Nanobody replacements against a bacterial methylated-DNA--protein-cysteine methyltransferase

The target was a bacterial methylated-DNA--protein-cysteine methyltransferase.

Target sequence: MSLVEKKINTLIGTIYIVASETGLKSVGWEKSKNLAKHTSTLKDQPKSVQELLLETEKQLNEFFSGTRKTFDLPLDPEGTLFQKKVWKQLSRIPFGTTKSYKDIATAINNAKAYRAVGSANGKNPICIIIPCHRVIAADGSIGGYSGGLHYKKKLLKMEASK

Starting nanobody (both chains numbered sequentially): QVQLVESGGGLVQAGGSLRLSCAASRSISNILIMGWYRQAPGKQRELVADIENDGTTDYADSVKGRFTIARDNAKNTAYLQMNSLKPEDTAVYYCNALVGSGGLQSLWGQGTQVTVSS

Here is the predicted structure of the unmutated complex.
Amino acid sequence: MSLVEKKINTLIGTIYIVASETGLKSVGWEKSKNLAKHTSTLKDQPKSVQELLLETEKQLNEFFSGTRKTFDLPLDPEGTLFQKKVWKQLSRIPFGTTKSYKDIATAINNAKAYRAVGSANGKNPICIIIPCHRVIAADGSIGGYSGGLHYKKKLLKMEASK
Amino acid sequence: QVQLVESGGGLVQAGGSLRLSCAASRSISNILIMGWYRQAPGKQRELVADIENDGTTDYADSVKGRFTIARDNAKNTAYLQMNSLKPEDTAVYYCNALVGSGGLQSLWGQGTQVTVSS
Repeated sequence: MSLVEKKINTLIGTIYIVASETGLKSVGWEKSKNLAKHTSTLKDQPKSVQELLLETEKQLNEFFSGTRKTFDLPLDPEGTLFQKKVWKQLSRIPFGTTKSYKDIATAINNAKAYRAVGSANGKNPICIIIPCHRVIAADGSIGGYSGGLHYKKKLLKMEASK
Repeated sequence: QVQLVESGGGLVQAGGSLRLSCAASRSISNILIMGWYRQAPGKQRELVADIENDGTTDYADSVKGRFTIARDNAKNTAYLQMNSLKPEDTAVYYCNALVGSGGLQSLWGQGTQVTVSS
């Protein structure tokens, strides 16, 4: 199946979303180099993929405007079994809250794996929607973020203001 | 309720210096970021500088090299040293804290006026 990338401009920056007929594959701050095959205009894609990309854009805009706090989108991220366990737990972190890497490791029943949790968090292919920005270090350090710390700080500040 | 209290504002001639302080009215755990914003008449509030719990700093381009932010985590206090002040720095300066305890909260001070005369 073809992967389709759409560039969207948002209040906090330019976002690239990638979908297929199986669901949303990625959301990120940089154009995908490895998913660009068969990239075409939206109208050249199956209707289901067109509808998913438009709905994703709508929900992201609602999120940035403050009218949406949760997402309802079919997700199909690629990763290892461990990574998918971590990303599932990230998805349970409520809007406006944070968890530590140790909290996530405990939630997947592997309390000693907090370094591996940090690595999996950083490899989250679907930023914002899988809220990896809501994970911080236990000592209160913000930590790293895919696409840059600037975006992590913007997301956290936005969620604090409701 | 916890309040942030700014001090150190005032009137200064161009080229002068001021040091702003911002302290929480009570002890707060888990302050992730402290920082300073400013708002000049007729303009939007803009970030001046912020500092994370680990000391990582960020500055607006317009103040780089002239302003220095510091933080005393034990006292929940942030400081903004403002050197080489220009009339364009005239604004109300607001302290901000992003707190992670019990949920994300953004706390604001009431502001302190900084006026730089030519």

All structures and effects on binding described here were computed, and none was measured.

Trial 1. The replacement G100S in CDR3 was predicted to improve binding over the starting design. Gly100 had only grazed target Thr98, whereas Ser100 formed a hydrogen bond with it. The gain probably came from supplying a side chain able to reach this loop residue. G100S was carried into the working design.

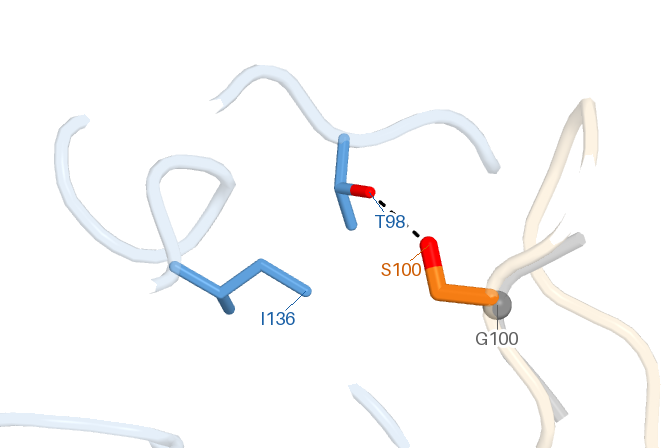
G100S is shown with target Thr98 and Ile136, with the old side chain in gray, the new one in orange and target residues in blue. Dashes in these pictures mark polar contacts in a single prediction; the discussion ignores those that don't recur across predictions.

Trial 2. I33R in CDR1, together with L104E in CDR3, scored far below the working design and was discarded. Ile33 had packed against target Ile142 and Lys153. Leu104 had rested against target Gly96, Thr98, Leu156 and Ala160, with a backbone hydrogen bond to Gly96. The variant could not be placed reliably on the target. Both replacements put charge where a hydrophobic side chain had packed, and either could have been responsible.

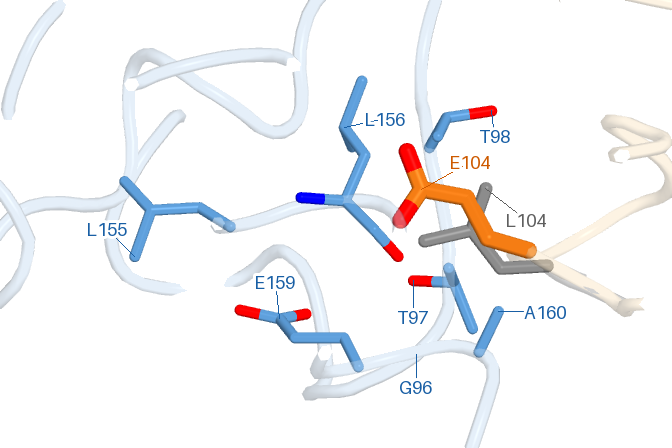
L104E is shown near target Gly96, Thr98, Leu156 and Ala160, with the variant overlaid on the earlier design's pose.

Trial 3. L104R alone was strongly disfavored by the calculation. No dependable binding arrangement emerged, so the loss of the Leu104 side chain was enough to unsettle the modelled complex. The largely nonpolar site between target Thr98, Leu156 and Ala160 presumably suited leucine better than a long, charged side chain that is costly to remove from water. Leu104 was retained.

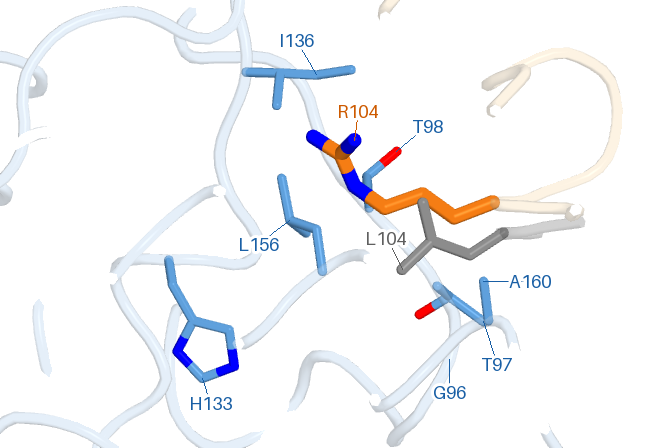
L104R is shown near target Gly96, Thr98, Leu156 and Ala160, superimposed on the pose of the earlier design.

Trial 4. N30D in CDR1 scored about level with the working design and was not adopted. Asn30 had lightly touched target Ala138, Asp139 and Gly140, and Asp30 made no persistent contact. The position appeared too peripheral for the added negative charge to matter.

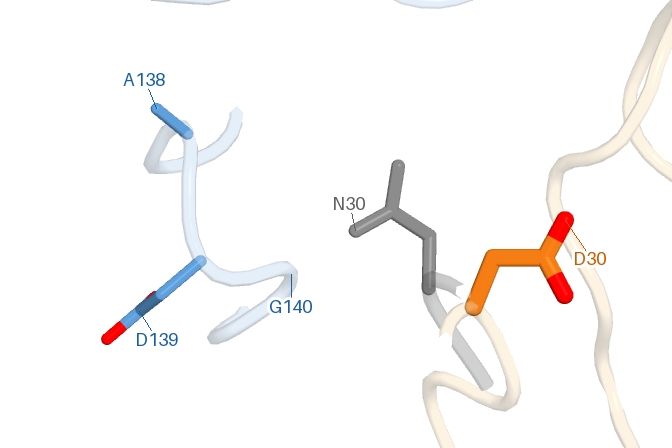
N30D is shown beside target Ala138, Asp139 and Gly140.

Trial 5. The calculation found I33P highly unfavorable, and Ile33 was kept. The packing of isoleucine against target Ile142 and Lys153 gave way to a complex with no well-defined pose. Proline has a shorter reach, lacks a backbone amide hydrogen and restricts the chain, so it may have both removed packing and distorted the end of CDR1.

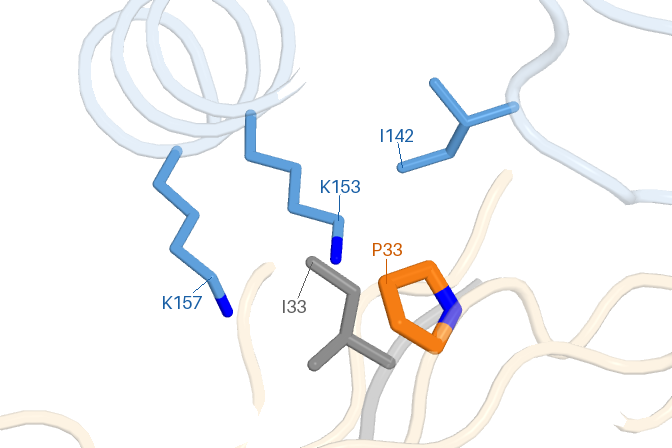
I33P is shown with target Ile142, Lys153 and Lys157.

Trial 6. D58E in CDR2 and G103I in CDR3 were together predicted to improve binding greatly. Glu58 preserved the salt bridge that Asp58 had made with target Lys153, and Ile103, like the glycine before it, only brushed target Gly96 and Thr97. Elsewhere, binder Gly102 gained a backbone-to-backbone hydrogen bond with target Thr98, while binder Glu52 lost a salt bridge to Lys153. The longer acid may have reached the lysine more comfortably, or replacing a flexible glycine may have steadied CDR3, but the two effects could not be separated. Both replacements entered the working design.

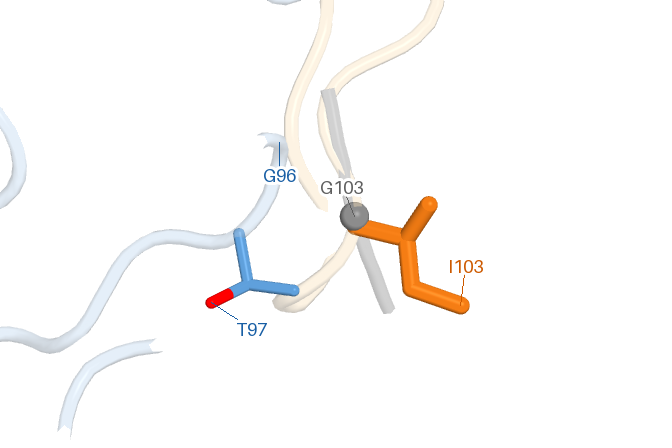
G103I is shown next to target Gly96 and Thr97.

Trial 7. I33E scored far below the working design and was dropped. Ile33 had packed against target Ile142, Lys153 and Lys157. Glu33 instead formed salt bridges with both lysines, and binder Glu52 recovered its bridge to Lys153, but binder Leu98 lost its packing against target Leu156. The new ion pairs evidently did not repay the lost hydrophobic contact. With binder Asp50 and Glu58 already nearby, another acid may also have crowded negative charge into a partly buried site.

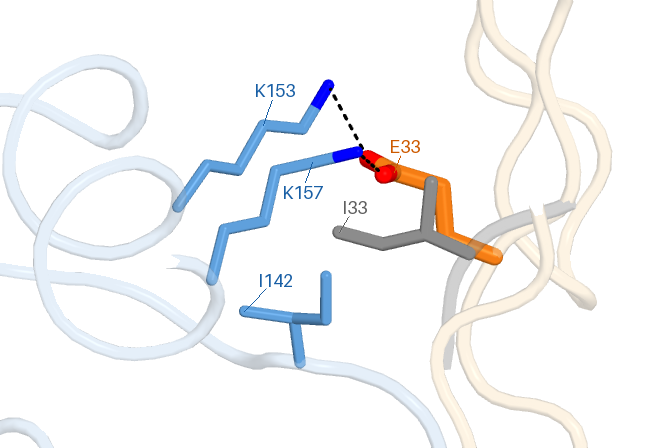
I33E is shown with target Ile142, Lys153 and Lys157.

Trial 8. Combining I31T in CDR1 with I103S in CDR3 left predicted binding essentially unchanged. The faint contact of Ile31 with target Gly140 did not persist with threonine, and Ser103 skimmed target Gly96 and Thr97 as isoleucine had. Neither hydrophobic side chain seemed to contribute much packing. The working design stayed as it was.

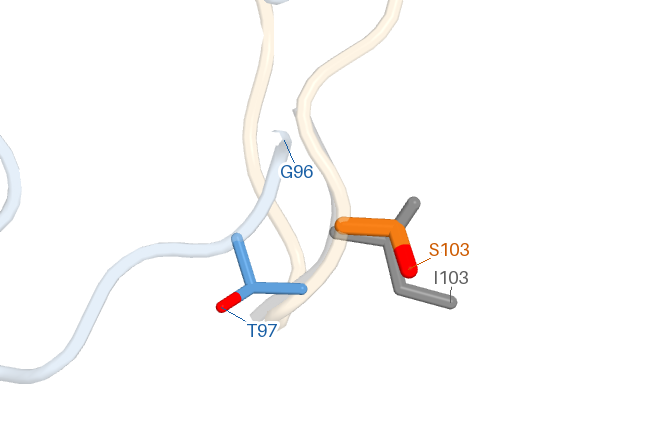
I103S is shown next to target Gly96 and Thr97.

Trial 9. The pair N30S in CDR1 and L104H in CDR3 was predicted to impair binding severely and was rejected. Asn30 had lain at the margin of target Ala138 to Gly140, while Leu104 had occupied the site by target Leu156 and Ala160. The position of the variant on the target was uncertain. A rigid, polar histidine in place of leucine was the likelier cause, given the sensitivity of position 104 in trial 3 and the tolerance of position 30 in trial 4, although neither replacement was tested alone.

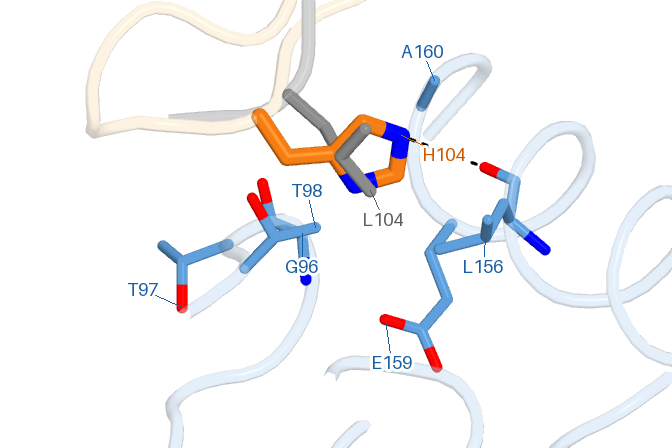
L104H is shown with target Gly96, Thr98, Leu156 and Ala160.

Trial 10. E52T in CDR2 was favored by the calculation. Glu52 had packed against target Ile142 and Lys153, without a salt bridge in the working design, and Thr52 kept only the Ile142 contact. Binder Asn53 gained a hydrogen bond to the Ile142 backbone and binder Thr56 came to rest against target Leu149, although binder Leu32 lost its packing on Ile142. Exchanging an unpaired acid for a short, neutral side chain probably let CDR2 settle closer to this hydrophobic surface. E52T was carried forward.

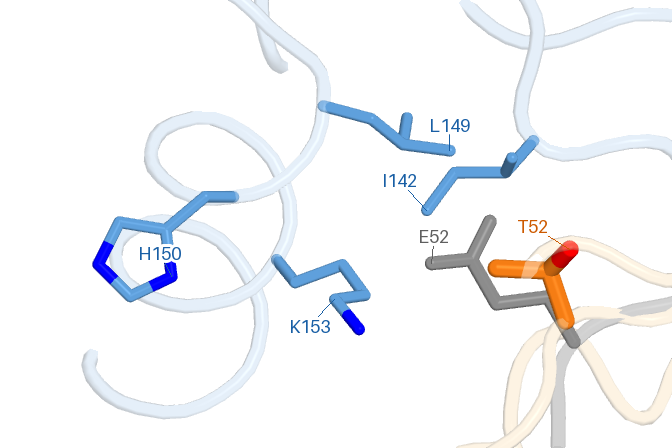
E52T is shown with target Ile142, Leu149, His150 and Lys153.

Trial 11. S106A in CDR3 was computed to be neutral and was not taken up. Both serine and alanine made a backbone-to-backbone hydrogen bond with target Ser161. This interaction did not involve the side chain, which likely explained why the hydroxyl was dispensable.

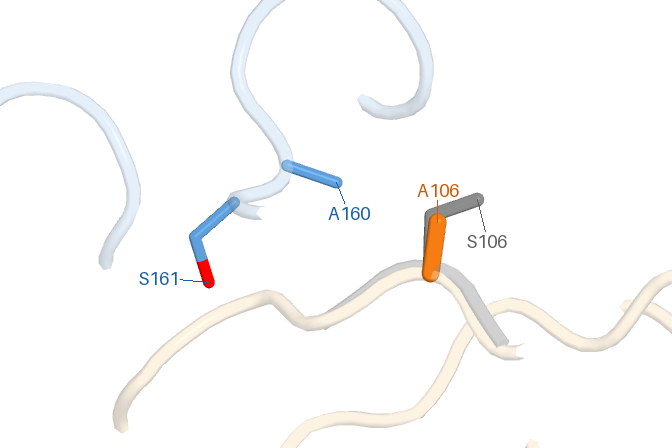
S106A is shown beside target Ala160 and Ser161.

Trial 12. The calculation neither favored nor disfavored Q105T in CDR3. Glutamine and threonine each made only glancing contact with target Ala160 and Ser161, so shortening the side chain apparently removed little of value. Gln105 remained.

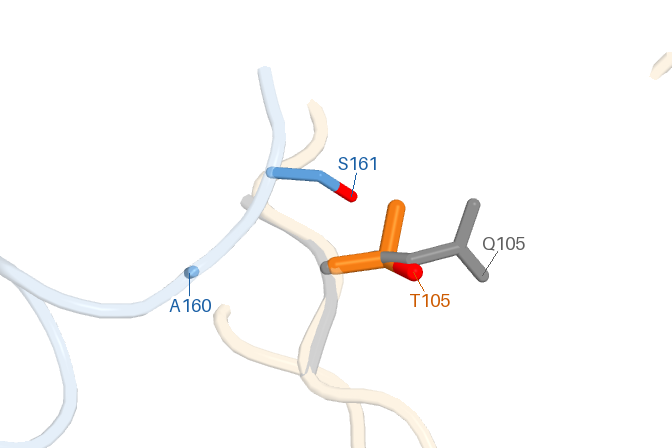
Q105T is shown beside target Ala160 and Ser161.

Trial 13. S100L in CDR3 scored on a par with the working design, which kept Ser100. Leucine packed against target Thr98 where serine had formed a hydrogen bond. Binder Asn30 gained a hydrogen bond to the backbone of target Gly140, while binder Leu32 lost its contact with target Ile136 and binder Gly102 lost its backbone bond to Thr98. These changes seemed to balance. Taken with trial 1, the result suggested that Thr98, which has both a hydroxyl and a methyl group, could accept a polar or a nonpolar partner.

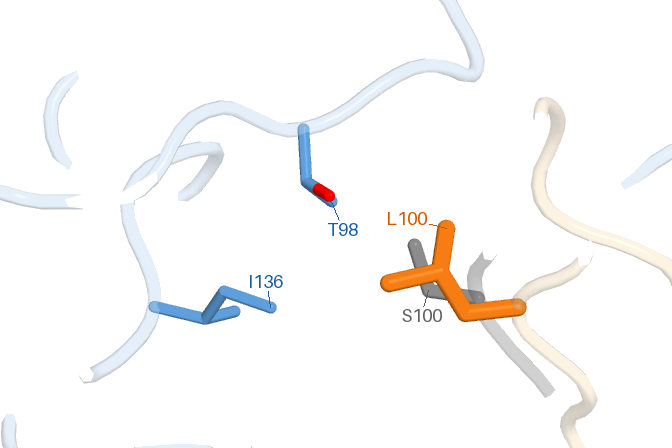
S100L is shown with target Thr98 and Ile136.

Trial 14. I103L in CDR3 made no appreciable difference to predicted binding and was not retained. Leucine touched target Gly96 and Thr97 as lightly as isoleucine had. Together with the serine of trial 8, this suggested that the gain in trial 6 had not depended on specific packing by isoleucine.

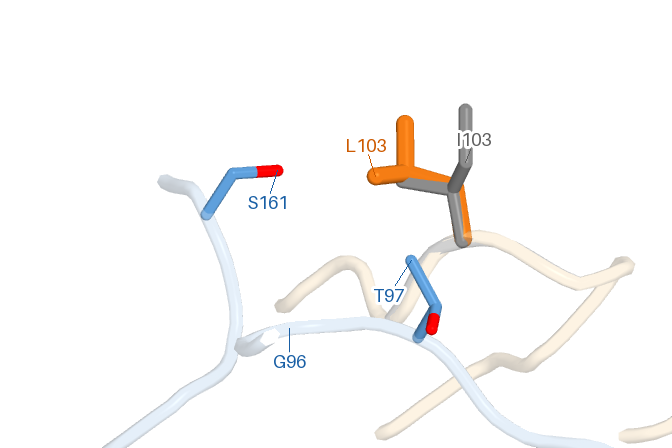
I103L is shown near target Gly96, Thr97 and Ser161.

Trial 15. I33V in CDR1 with G102D in CDR3 scored much the same as the working design, and neither was kept. The smaller Val33 still packed against target Lys153 but no longer reached Ile142 or Lys157. Asp102 lacked the backbone bond that glycine had made to target Thr98 and only grazed Thr97. Meanwhile, binder Leu32 regained contact with Ile142 and binder Asn30 formed a hydrogen bond to the backbone of target Gly140, possibly offsetting those losses. Unlike glutamate or proline, valine preserved the branched, hydrophobic character of position 33.

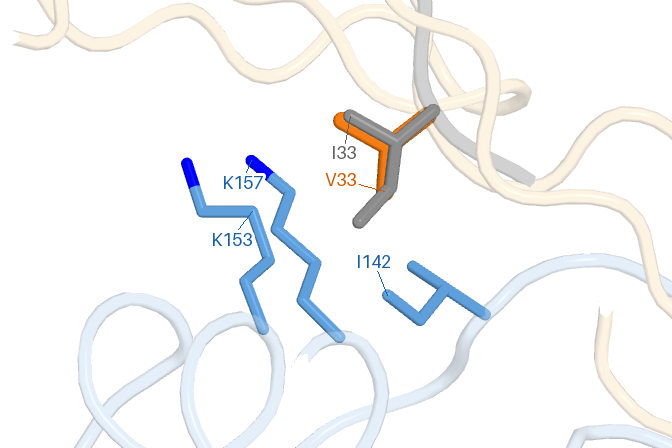
I33V is shown with target Ile142, Lys153 and Lys157.

The best design overall was that of trial 10, carrying E52T, D58E, G100S and G103I. It scored far above the starting nanobody, and its interface was predicted with confidence.

Final sequence: QVQLVESGGGLVQAGGSLRLSCAASRSISNILIMGWYRQAPGKQRELVADITNDGTTEYADSVKGRFTIARDNAKNTAYLQMNSLKPEDTAVYYCNALVSSGILQSLWGQGTQVTVSS

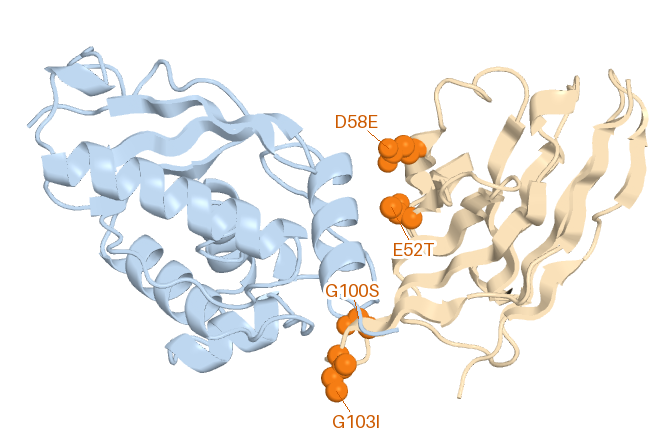
The whole final complex is shown with the target in pale blue, the binder in pale orange and the side chains that differ from the start as orange spheres.

Against this target, the predictions favored hydrophobic side chains at two binder positions: leucine at 104, against target Thr98, Leu156 and Ala160, and isoleucine or possibly valine at 33, against target Ile142 and the lysine side chains. Binder Leu32 and Leu98 added packing on target Ile136 and Leu156, respectively. Around this core, binder Asp50 paired with target Lys153 and Lys157, Glu58 bonded to Lys153 and His150, and Tyr37 to Lys157. A short, neutral residue was preferred at binder position 52, accompanied by contacts from Asn53 to the backbone of target Gly140 and Ile142 and from Thr56 to target Leu149.

In CDR3, the calculations favored a side chain at position 100 that reached target Thr98, and backbone hydrogen bonds from residues 102, 104 and 106 tied the loop to target Gly96, Thr98 and Ser161. Binder positions 30, 31, 103, 105 and 106 each tolerated some change. The predictions argued against charged or polar residues at 104 and against proline or charge at 33, even where that charge formed new salt bridges.